# Mutations in an antibody Fv modelled against glucosamine 6-phosphate N-acetyltransferase

Target, eumetazoan glucosamine 6-phosphate N-acetyltransferase: MSPACGMLLDETPLFEPALLQELDWSSKTVSFSPPISPSQPGEGLVLRPLCTADFNRGFYKVLSQLTTVGDVTPEQFIKKFEHMKKTGDYYVIVVEDTNLGQIVATATLITEHKFIHSCAKRGRVEEVVVSDVCRGKQLGKLLVSTLTLLSKKLDCYKITLECAPKNVAFYTKFSYSASDETYMQCRFFD

Starting Fv, with heavy (HC) and light (LC) chains each numbered sequentially: VH: EVQLVESGAEVVKPGASVKMSCKASGYTSTYSIMHWIKQTPGQGLEWIGAIRPVFGVMSYTQKFKVKATLTSDKSSSTAYMQLSSLTSEDSAVYFCARKGIFSIVREEYWGQGTSVTVSS VL: DIVMTQSPASLTVSLGQRATISCRASKSLEYRFIILLHWYQQRPGQPPKLLIYLASNRASGVPARFNGSGSGTDFTLNIHPVEEEDAATYYCQHPGFYQTTFGSGTKLEIK

Backbone model:
Amino acid sequence: MSPACGMLLDETPLFEPALLQELDWSSKTVSFSPPISPSQPGEGLVLRPLCTADFNRGFYKVLSQLTTVGDVTPEQFIKKFEHMKKTGDYYVIVVEDTNLGQIVATATLITEHKFIHSCAKRGRVEEVVVSDVCRGKQLGKLLVSTLTLLSKKLDCYKITLECAPKNVAFYTKFSYSASDETYMQCRFFD
Amino acid sequence: EVQLVESGAEVVKPGASVKMSCKASGYTSTYSIMHWIKQTPGQGLEWIGAIRPVFGVMSYTQKFKVKATLTSDKSSSTAYMQLSSLTSEDSAVYFCARKGIFSIVREEYWGQGTSVTVSS
Amino acid sequence: DIVMTQSPASLTVSLGQRATISCRASKSLEYRFIILLHWYQQRPGQPPKLLIYLASNRASGVPARFNGSGSGTDFTLNIHPVEEEDAATYYCQHPGFYQTTFGSGTKLEIK
């Protein structure tokens, strides 16, 4: 056990925050009522990149609403964070409730490099989670809209995701369309 | 150990501007929230605003939105506050305060205060 | 905008006795499952020091004689037994990144 267990947990951002500040929000494909944006996500809220301090701000508590997260130590989290930051193809965003100092929503954009489309990139959205206590504040719409515009800013030729059939109508509102292709998987462990 | 060291006392003329600094040591200040508070002699504490330098987010009390400008220099772990168009009402002690970044322990660190005297 | 009113503005208490300081907010400070109210102590010539966070939790190093209580709009700081070093001004605070308000202050003197 390290006596300085929290010394590596700071606000080092996973990616440059200016990327979110520079989004052309006027080009979004959905409307918000009341109006919100990445710079004004709602009263008391901040939308920003993940930072290592978010381990102590309930980041895993929010993720656990989606799936099993396991017992993660600060050291494991920081090692994964540093790997993602060095690789540079991971854009994890969070919404923080500044009154609680806690994360209340998150989503991930992954960029995938391709040889097709003149050696282009494609975006993939994963792990969209909104805390139960923040339902009804349009945060799911906000996160998806933000990552869709970020993918475009990063010069991705398209953005993709996988979703349960019940969620198709939600993503269709963001100009996503269902494809003819079937998602296939081969599991190596549960 | 975190310490916040504010710049020295200022005596300035009405209409001028002053820029004061708050430098953190021990733990990096570029990754935390810095608050600024005004205290007029014989009066209470008045919150001016806060800056979160890594994410470029600032907030101000309405009274100070024009009067005060909060900035930071990440490379030197220093936060700044500039006060413009000074009047005698701006004569006060100005504190910087840093909130801890970890939810496990509520830690606060305060600077020693910068005295500003506006005299003709 | 939240207005925070403290009473009394000033009090003098004998060594070893109880000091009671009140703070009233213009609206409820309850937020989800926490109470957004702090207490600060400011000794003469020093910056403020956090005493009590989230209405009732003592900050690190704060003696057990300091007790915070209250909910909604009405809050109390009790100091018992009062000691010489407790001579200071005490402030309640509604904290936040986008809005922070301090109470009007209460000066405690020891006789």

All structures and outcomes below are computed predictions, and no binding was measured.

## The heavy-chain loops

HC Y31S/R52Y/I101L appears to impair predicted binding severely relative to the starting design, which remains the reference. In that design, HC Tyr31 (CDR-H1) lies against target Asp10, Glu11 and Thr12, and HC Ile101 (CDR-H3) against Asp10. HC Arg52 (CDR-H2) forms salt bridges with target Glu11 and Glu96. The mutant cannot be placed reliably, possibly because a neutral tyrosine cannot replace those charge pairs.

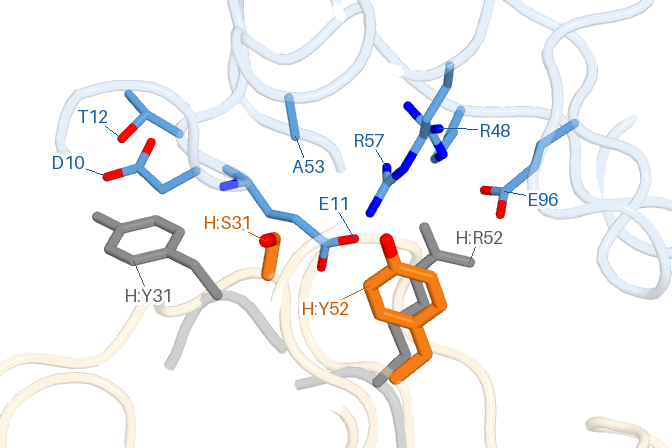
HC R52Y and Y31S on the reference pose near target Asp10, Glu11 and Glu96, with old side chains gray, new ones orange and target residues blue. Throughout, dashed lines are the polar contacts of just the one model drawn; the text counts only contacts that most of the models share.

HC Y31F/F102L with LC L36F appears detrimental to modelled binding and is not kept. The pose shifts, with HC Phe31 lying along target Glu11 to Pro13. HC Leu102 keeps the phenylalanine's contact with target Leu9 but not with Gly6, and LC position 36 leaves target Asn99. LC Tyr31 also loses its hydrogen bond to target Asp97, so similar side chains can still unsettle distant contacts.

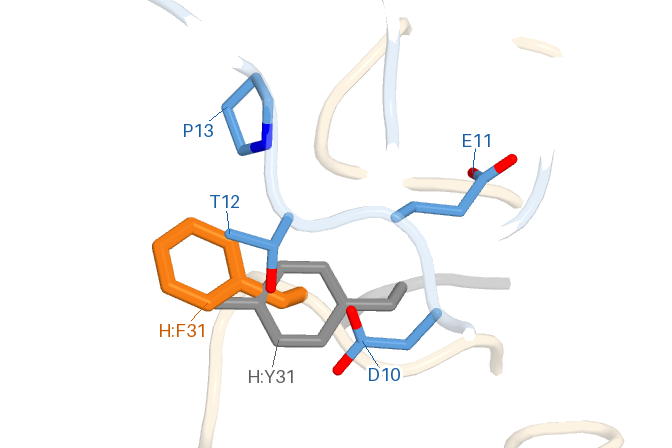
HC Y31F beside target Asp10, Glu11, Thr12 and Pro13.

With HC T28S/Y31D/G56L, the binder is predicted to bind more tightly, and this mutant becomes the reference. HC Gly56 in CDR-H2 only grazes target Gln21, whereas leucine reaches across Pro17, Ala18 and Gln21 on a helix. Neither HC Ser28 nor Asp31 holds a steady contact, and HC Phe55 gives up target Pro17 and a backbone hydrogen bond to Gln21. The added nonpolar surface of leucine is a plausible source of the gain, though it is not tested alone.

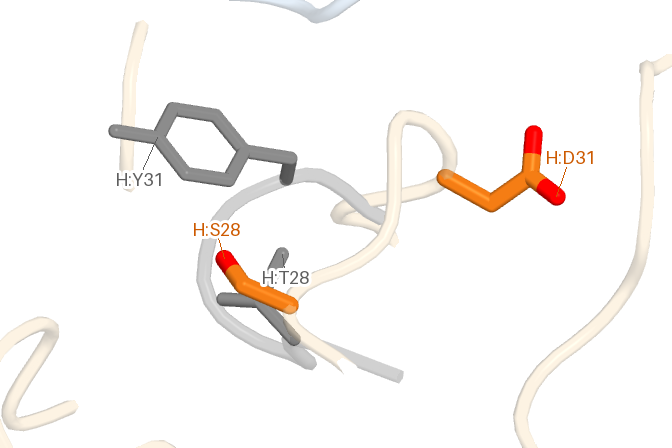
HC Y31D and T28S, with the old binder on the new pose and no target residue near enough to draw.

## CDR-L1, CDR-L3 and CDR-H2

Carrying HC S32G and LC F33D/F97P, the binder is expected to attach less firmly, so the reference stands. HC position 32 skims target Glu11 either way, and LC position 33 has no steady partner. LC Pro97 brushes target Asn99 where phenylalanine brushed Thr98. The clearer change is next door, where LC Tyr98 loses its packing on target Gly44 and Leu45 and its hydrogen bond to the Leu45 backbone. Proline may reshape CDR-L3 enough to displace it.

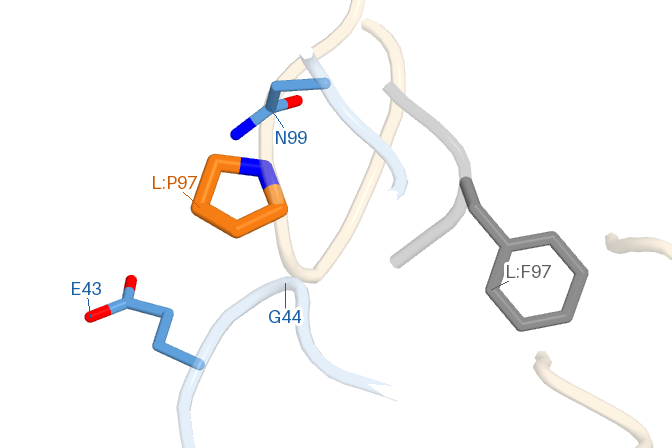
LC F97P near target Glu43, Gly44 and Asn99, with the old binder on the new pose.

HC R52K/F55N/L56N with LC Y31F pushes predicted binding sharply downward, leaving no dependable pose, and is discarded. In the reference, HC Phe55 sits among target Glu11, Pro13, Arg48, Pro49 and Cys51, and HC Leu56 covers the nearby helix. Asparagines offer little to these prolines and aliphatic surfaces. Lysine shortens the reach of HC position 52, and LC Phe31 lacks the hydroxyl available to bond with target Asp97. Any of these losses could contribute.

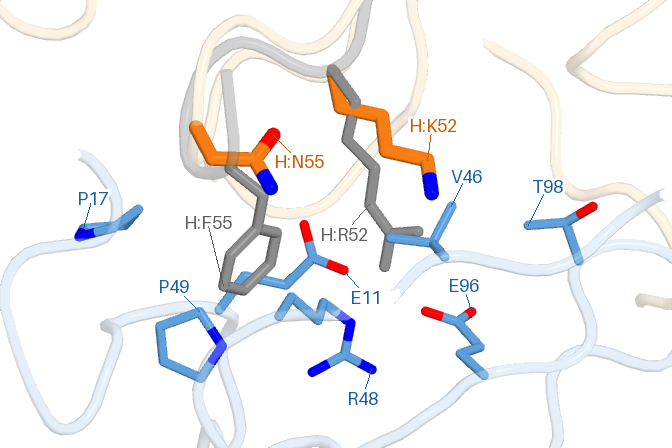
HC F55N and R52K on the reference pose near target Glu11, Arg48, Pro49 and Glu96.

In the HC R52K/F55L plus LC I34L mutant, predicted recognition of the target is much poorer, and the reference is unchanged. The Fv settles in a different pose. HC Lys52 touches target Glu11 and hydrogen-bonds to Thr12, but forms neither of arginine's salt bridges. HC Leu55 moves to target Asp10, and LC position 34 trades target Leu100 for Ala18, Leu19 and Glu22. Preserving charge and hydrophobicity seems insufficient to hold the original arrangement.

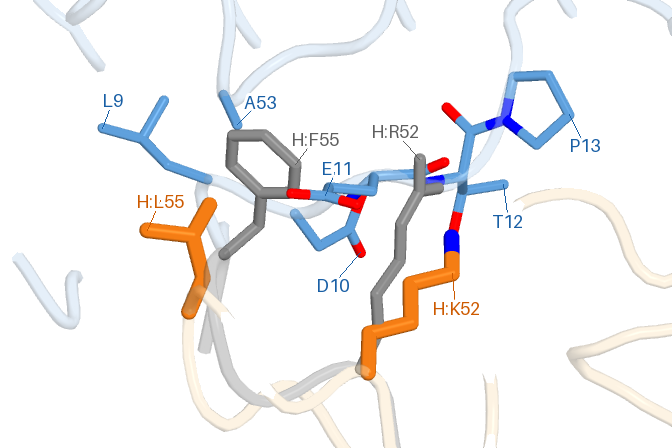
HC F55L and R52K near target Asp10, Glu11 and Thr12, with the old binder on the new pose.

HC S32R with LC I34Q/Y98D appears to impair modelled binding greatly and is dropped. HC Arg32, like serine, hardly reaches target Glu11. Polar LC Gln34 retains only a trace of isoleucine's contact with target Leu100. LC Asp98 hydrogen-bonds to the target Gly44 backbone, but the tyrosine's packing along Gly44, Leu45 and Val46 is gone. A short, charged side chain probably suits this nonpolar stretch poorly.

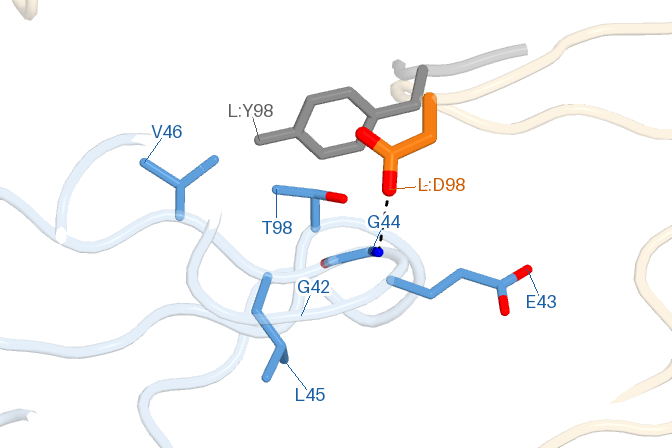
LC Y98D beside target Gly44, Leu45 and Val46.

HC T30I/R52L/F55I with LC F97I appears highly detrimental to predicted binding and is also set aside. No reliable pose emerges. In the reference, HC Thr30 rests on target Asp10, and LC Phe97 only skirts target Thr98. The likelier liabilities are in CDR-H2, where leucine cannot pair with the two target glutamates and branched isoleucine lacks the flat face of phenylalanine.

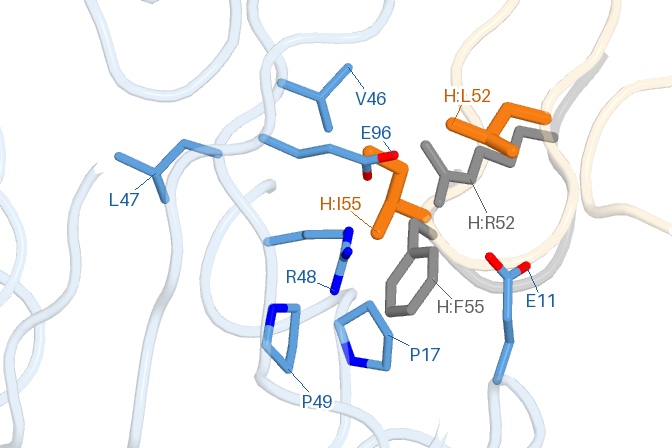
HC F55I and R52L on the reference pose near target Glu11, Arg48, Pro49 and Glu96.

With HC F55R/V57P/S103D, the binder is predicted to bind far less tightly, and the reference holds. In an altered pose, HC Arg55 forms a salt bridge with target Glu96 but also approaches the like-charged target Arg57. HC Pro57 loses valine's faint contact with target Val46, while HC Asp103 comes just within reach of target Gln21. The new charge pair seems a poor exchange for the broad packing of the aromatic ring.

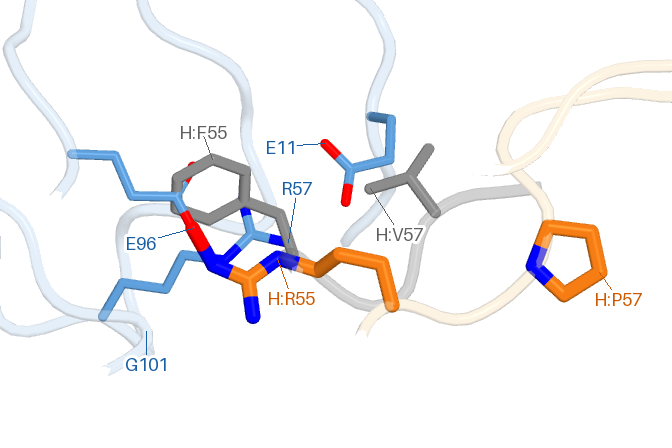
HC F55R and V57P near target Glu11, Arg57 and Glu96, with the old binder on the new pose.

Carrying HC L56G and LC R32Q/F97V, the binder is expected to attach much less firmly, and the mutant is not retained. It has no trustworthy pose. Glycine removes the side chain that covers the target helix, glutamine cannot reproduce the salt bridge from LC Arg32 to target Asp97, and valine replaces a ring with little direct contact. The starting design also has HC Gly56 and is placed on the target, so that reversion is unlikely to be the whole explanation.

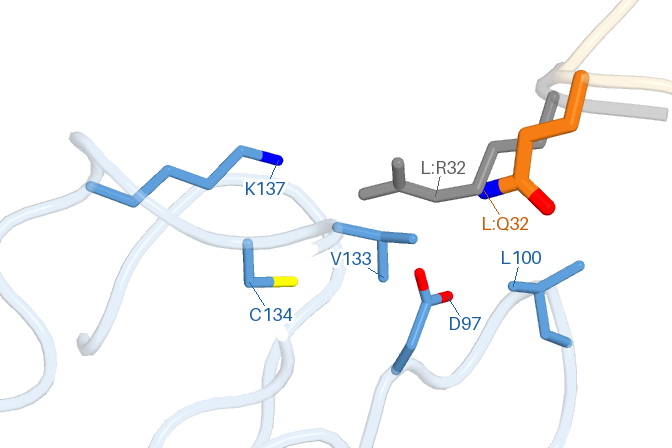
LC R32Q on the reference pose near target Asp97, Leu100 and Lys137.

HC T30P/F55Y with LC Y98S drives predicted binding steeply downward and is rejected. Again the Fv finds no convincing placement. Proline constrains CDR-H1 where threonine meets target Asp10, and tyrosine adds a hydroxyl to the closely surrounded HC Phe55 ring. Serine is too small to cover target Gly44 to Val46 as LC Tyr98 does. Their separate effects cannot be resolved.

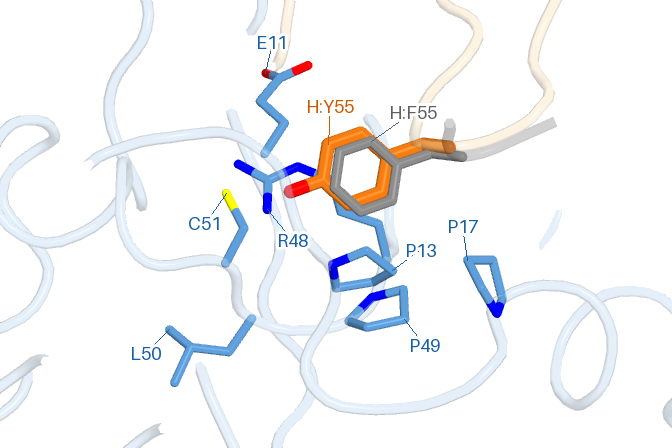
HC F55Y on the reference pose near target Pro13, Arg48, Pro49 and Cys51.

In the HC S103K plus LC I34L/F97V mutant, modelled recognition is poorer, so the reference stays. HC position 103 makes no steady contact before or after. LC Leu34 preserves the packing on target Leu100, and LC Val97 gains a closer contact with target Thr98. However, LC Tyr98 also shifts toward Thr98 and releases target Gly44 and Leu45. As with F97P, replacing LC Phe97 may matter chiefly through its neighbour.

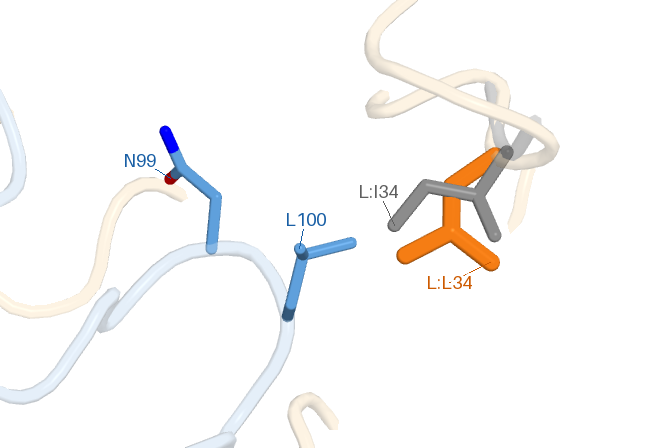
LC I34L beside target Asn99 and Leu100.

## The loops facing target Glu11 and Asp97

HC S32G/V54A with LC I35T appears to improve predicted binding, and this mutant becomes the reference. HC Gly32 makes a backbone hydrogen bond to target Glu11, which serine hardly touches. HC position 54 moves from target Pro13 to Glu11, and HC Asp31 and Ile101 also engage that residue. LC Phe97 gains target Val46, while LC position 35 stays out of contact. Smaller side chains may let the heavy chain close around Glu11, although S32G forms no such bond in the earlier mutant containing it.

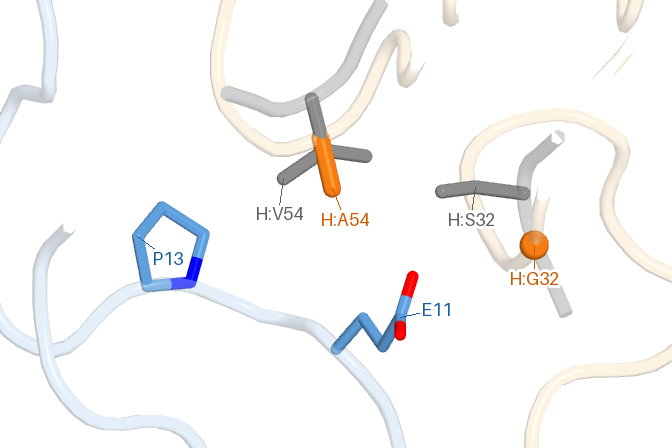
HC V54A and S32G beside target Glu11 and Pro13.

HC V57I/F102E with LC R32K/G96E appears beneficial to modelled binding and is carried forward as the reference. LC Arg32 packs against target Leu100 in the preceding reference, whereas lysine restores the salt bridge to target Asp97, despite nearby Lys137. HC Ile57 keeps valine's contact with target Val46. HC Glu102 gives up target Leu9, and LC Glu96 sits near the like-charged target Glu43. The salt bridge may account for the gain, since neither glutamate makes an evidently helpful contact.

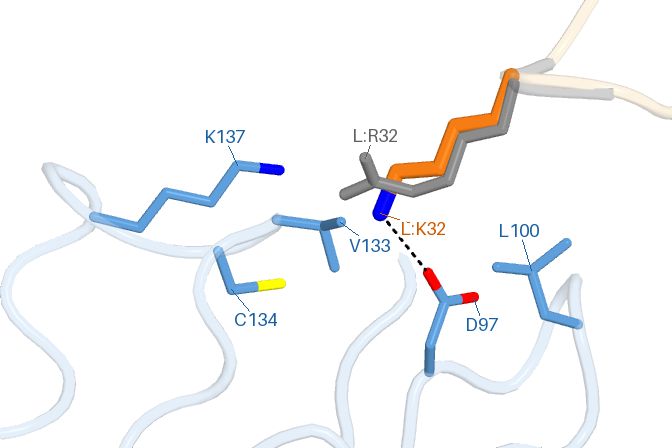
LC R32K near target Asp97, Leu100 and Lys137.

With HC D31Y/S103G and LC P95F, the binder is predicted to bind less tightly, and the reference is retained. Despite their shared charge, HC Asp31 packs on target Asp10 and Glu11 and hydrogen-bonds to the Glu11 backbone. Tyrosine only brushes Glu11, and the HC Gly32 hydrogen bond disappears too. HC position 103 and LC position 95 lose marginal contacts with target Asn56 and Asn99, respectively. The original tyrosine may no longer fit the remodelled CDR-H1.

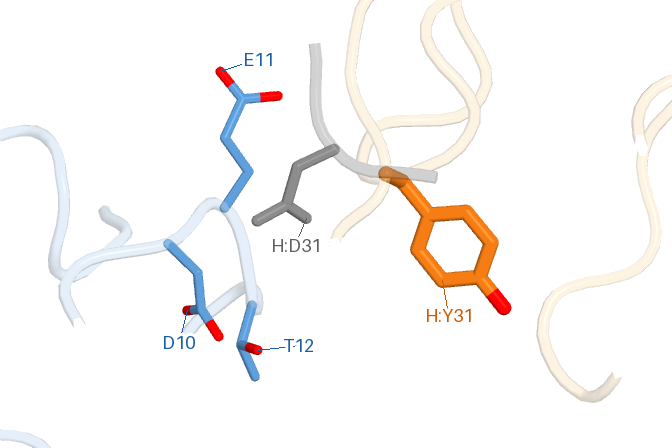
HC D31Y beside target Asp10, Glu11 and Thr12.

## CDR-L3 and the heavy-chain contacts

Carrying HC I57R and LC F33L/E96D/F97S, the binder is expected to attach less firmly, and the mutant is not adopted. HC Arg57 still lies on target Val46, and LC Asp96 remains near target Glu43. LC Leu33 loses the ring's contact with target Leu100. LC Ser97 keeps target Thr98 and gains a backbone hydrogen bond to Asn99, but leaves Val46. LC Tyr98 again loses packing on target Gly44 and Leu45, consistent with a supporting role for LC Phe97.

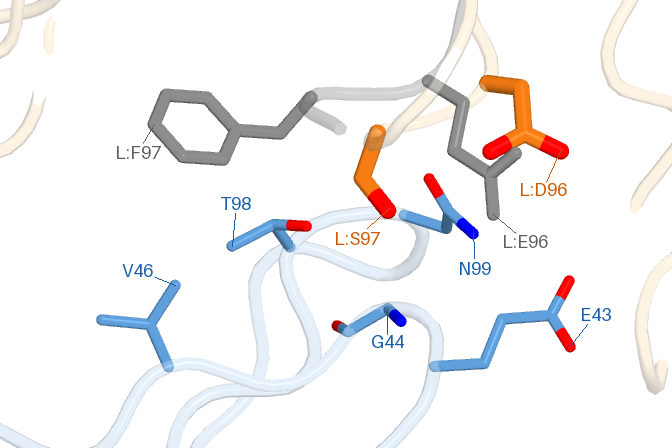
LC F97S and E96D near target Glu43, Val46, Thr98 and Asn99.

HC G32Y/F55W/I101M with LC Y98R pushes predicted binding far downward, leaving the reference in place. HC Trp55 keeps the phenylalanine's partners and adds a hydrogen bond to target Glu11, so its own contacts do not explain the decline. HC Met101 exchanges target Asp10 for Arg57. More plausible causes are HC Tyr32, which loses the backbone bond to target Glu11, and LC Arg98, which abandons target Gly44 to Val46 for the Ser39 backbone.

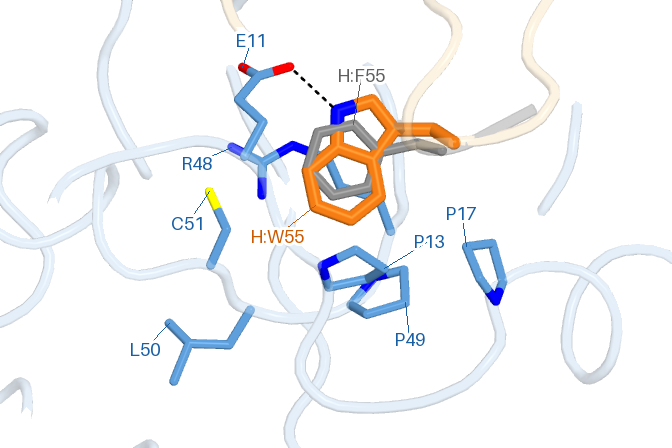
HC F55W among target Glu11, Pro13, Arg48, Pro49 and Cys51.

## What the predictions favor

The best design carries HC T28S/Y31D/S32G/V54A/G56L/V57I/F102E and LC R32K/I35T/G96E. It is predicted to bind far better than the starting Fv, with a confidently modelled interface.

Its sequence is: VH: EVQLVESGAEVVKPGASVKMSCKASGYSSTDGIMHWIKQTPGQGLEWIGAIRPAFLIMSYTQKFKVKATLTSDKSSSTAYMQLSSLTSEDSAVYFCARKGIESIVREEYWGQGTSVTVSS VL: DIVMTQSPASLTVSLGQRATISCRASKSLEYKFITLLHWYQQRPGQPPKLLIYLASNRASGVPARFNGSGSGTDFTLNIHPVEEEDAATYYCQHPEFYQTTFGSGTKLEIK

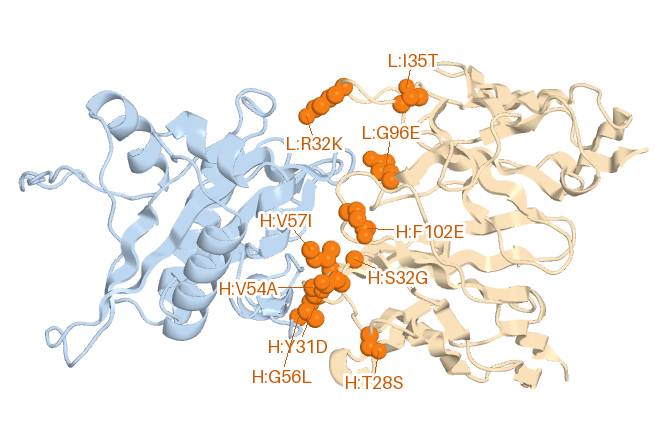
The final complex, with the target pale blue, the binder pale orange and side chains that differ from the start as orange spheres.

On the heavy chain, the predictions favor Arg52 bridging target Glu11 and Glu96, and Phe55 lying against target Pro13, Arg48, Pro49 and Cys51. Every mutant replacing either fares much worse, although each carries other mutations. Compact residues at HC 31, 32 and 54 suit the approach to target Glu11. Aliphatic side chains at HC 56 and 57 cover target Pro17 and Ala18, and Val46, respectively.

On the light chain, they favor Tyr98 along target Gly44 to Val46, with Phe97 beside it. Target Asp97 is served by a hydrogen bond from LC Tyr31 and a positive charge at LC 32, and target Leu100 by nonpolar residues at LC 33 and 34.

The models argue against bulky residues at HC 32, against trading aromatic packing for a lone polar contact, and against any CDR-L3 change that pulls LC Tyr98 off the target strand.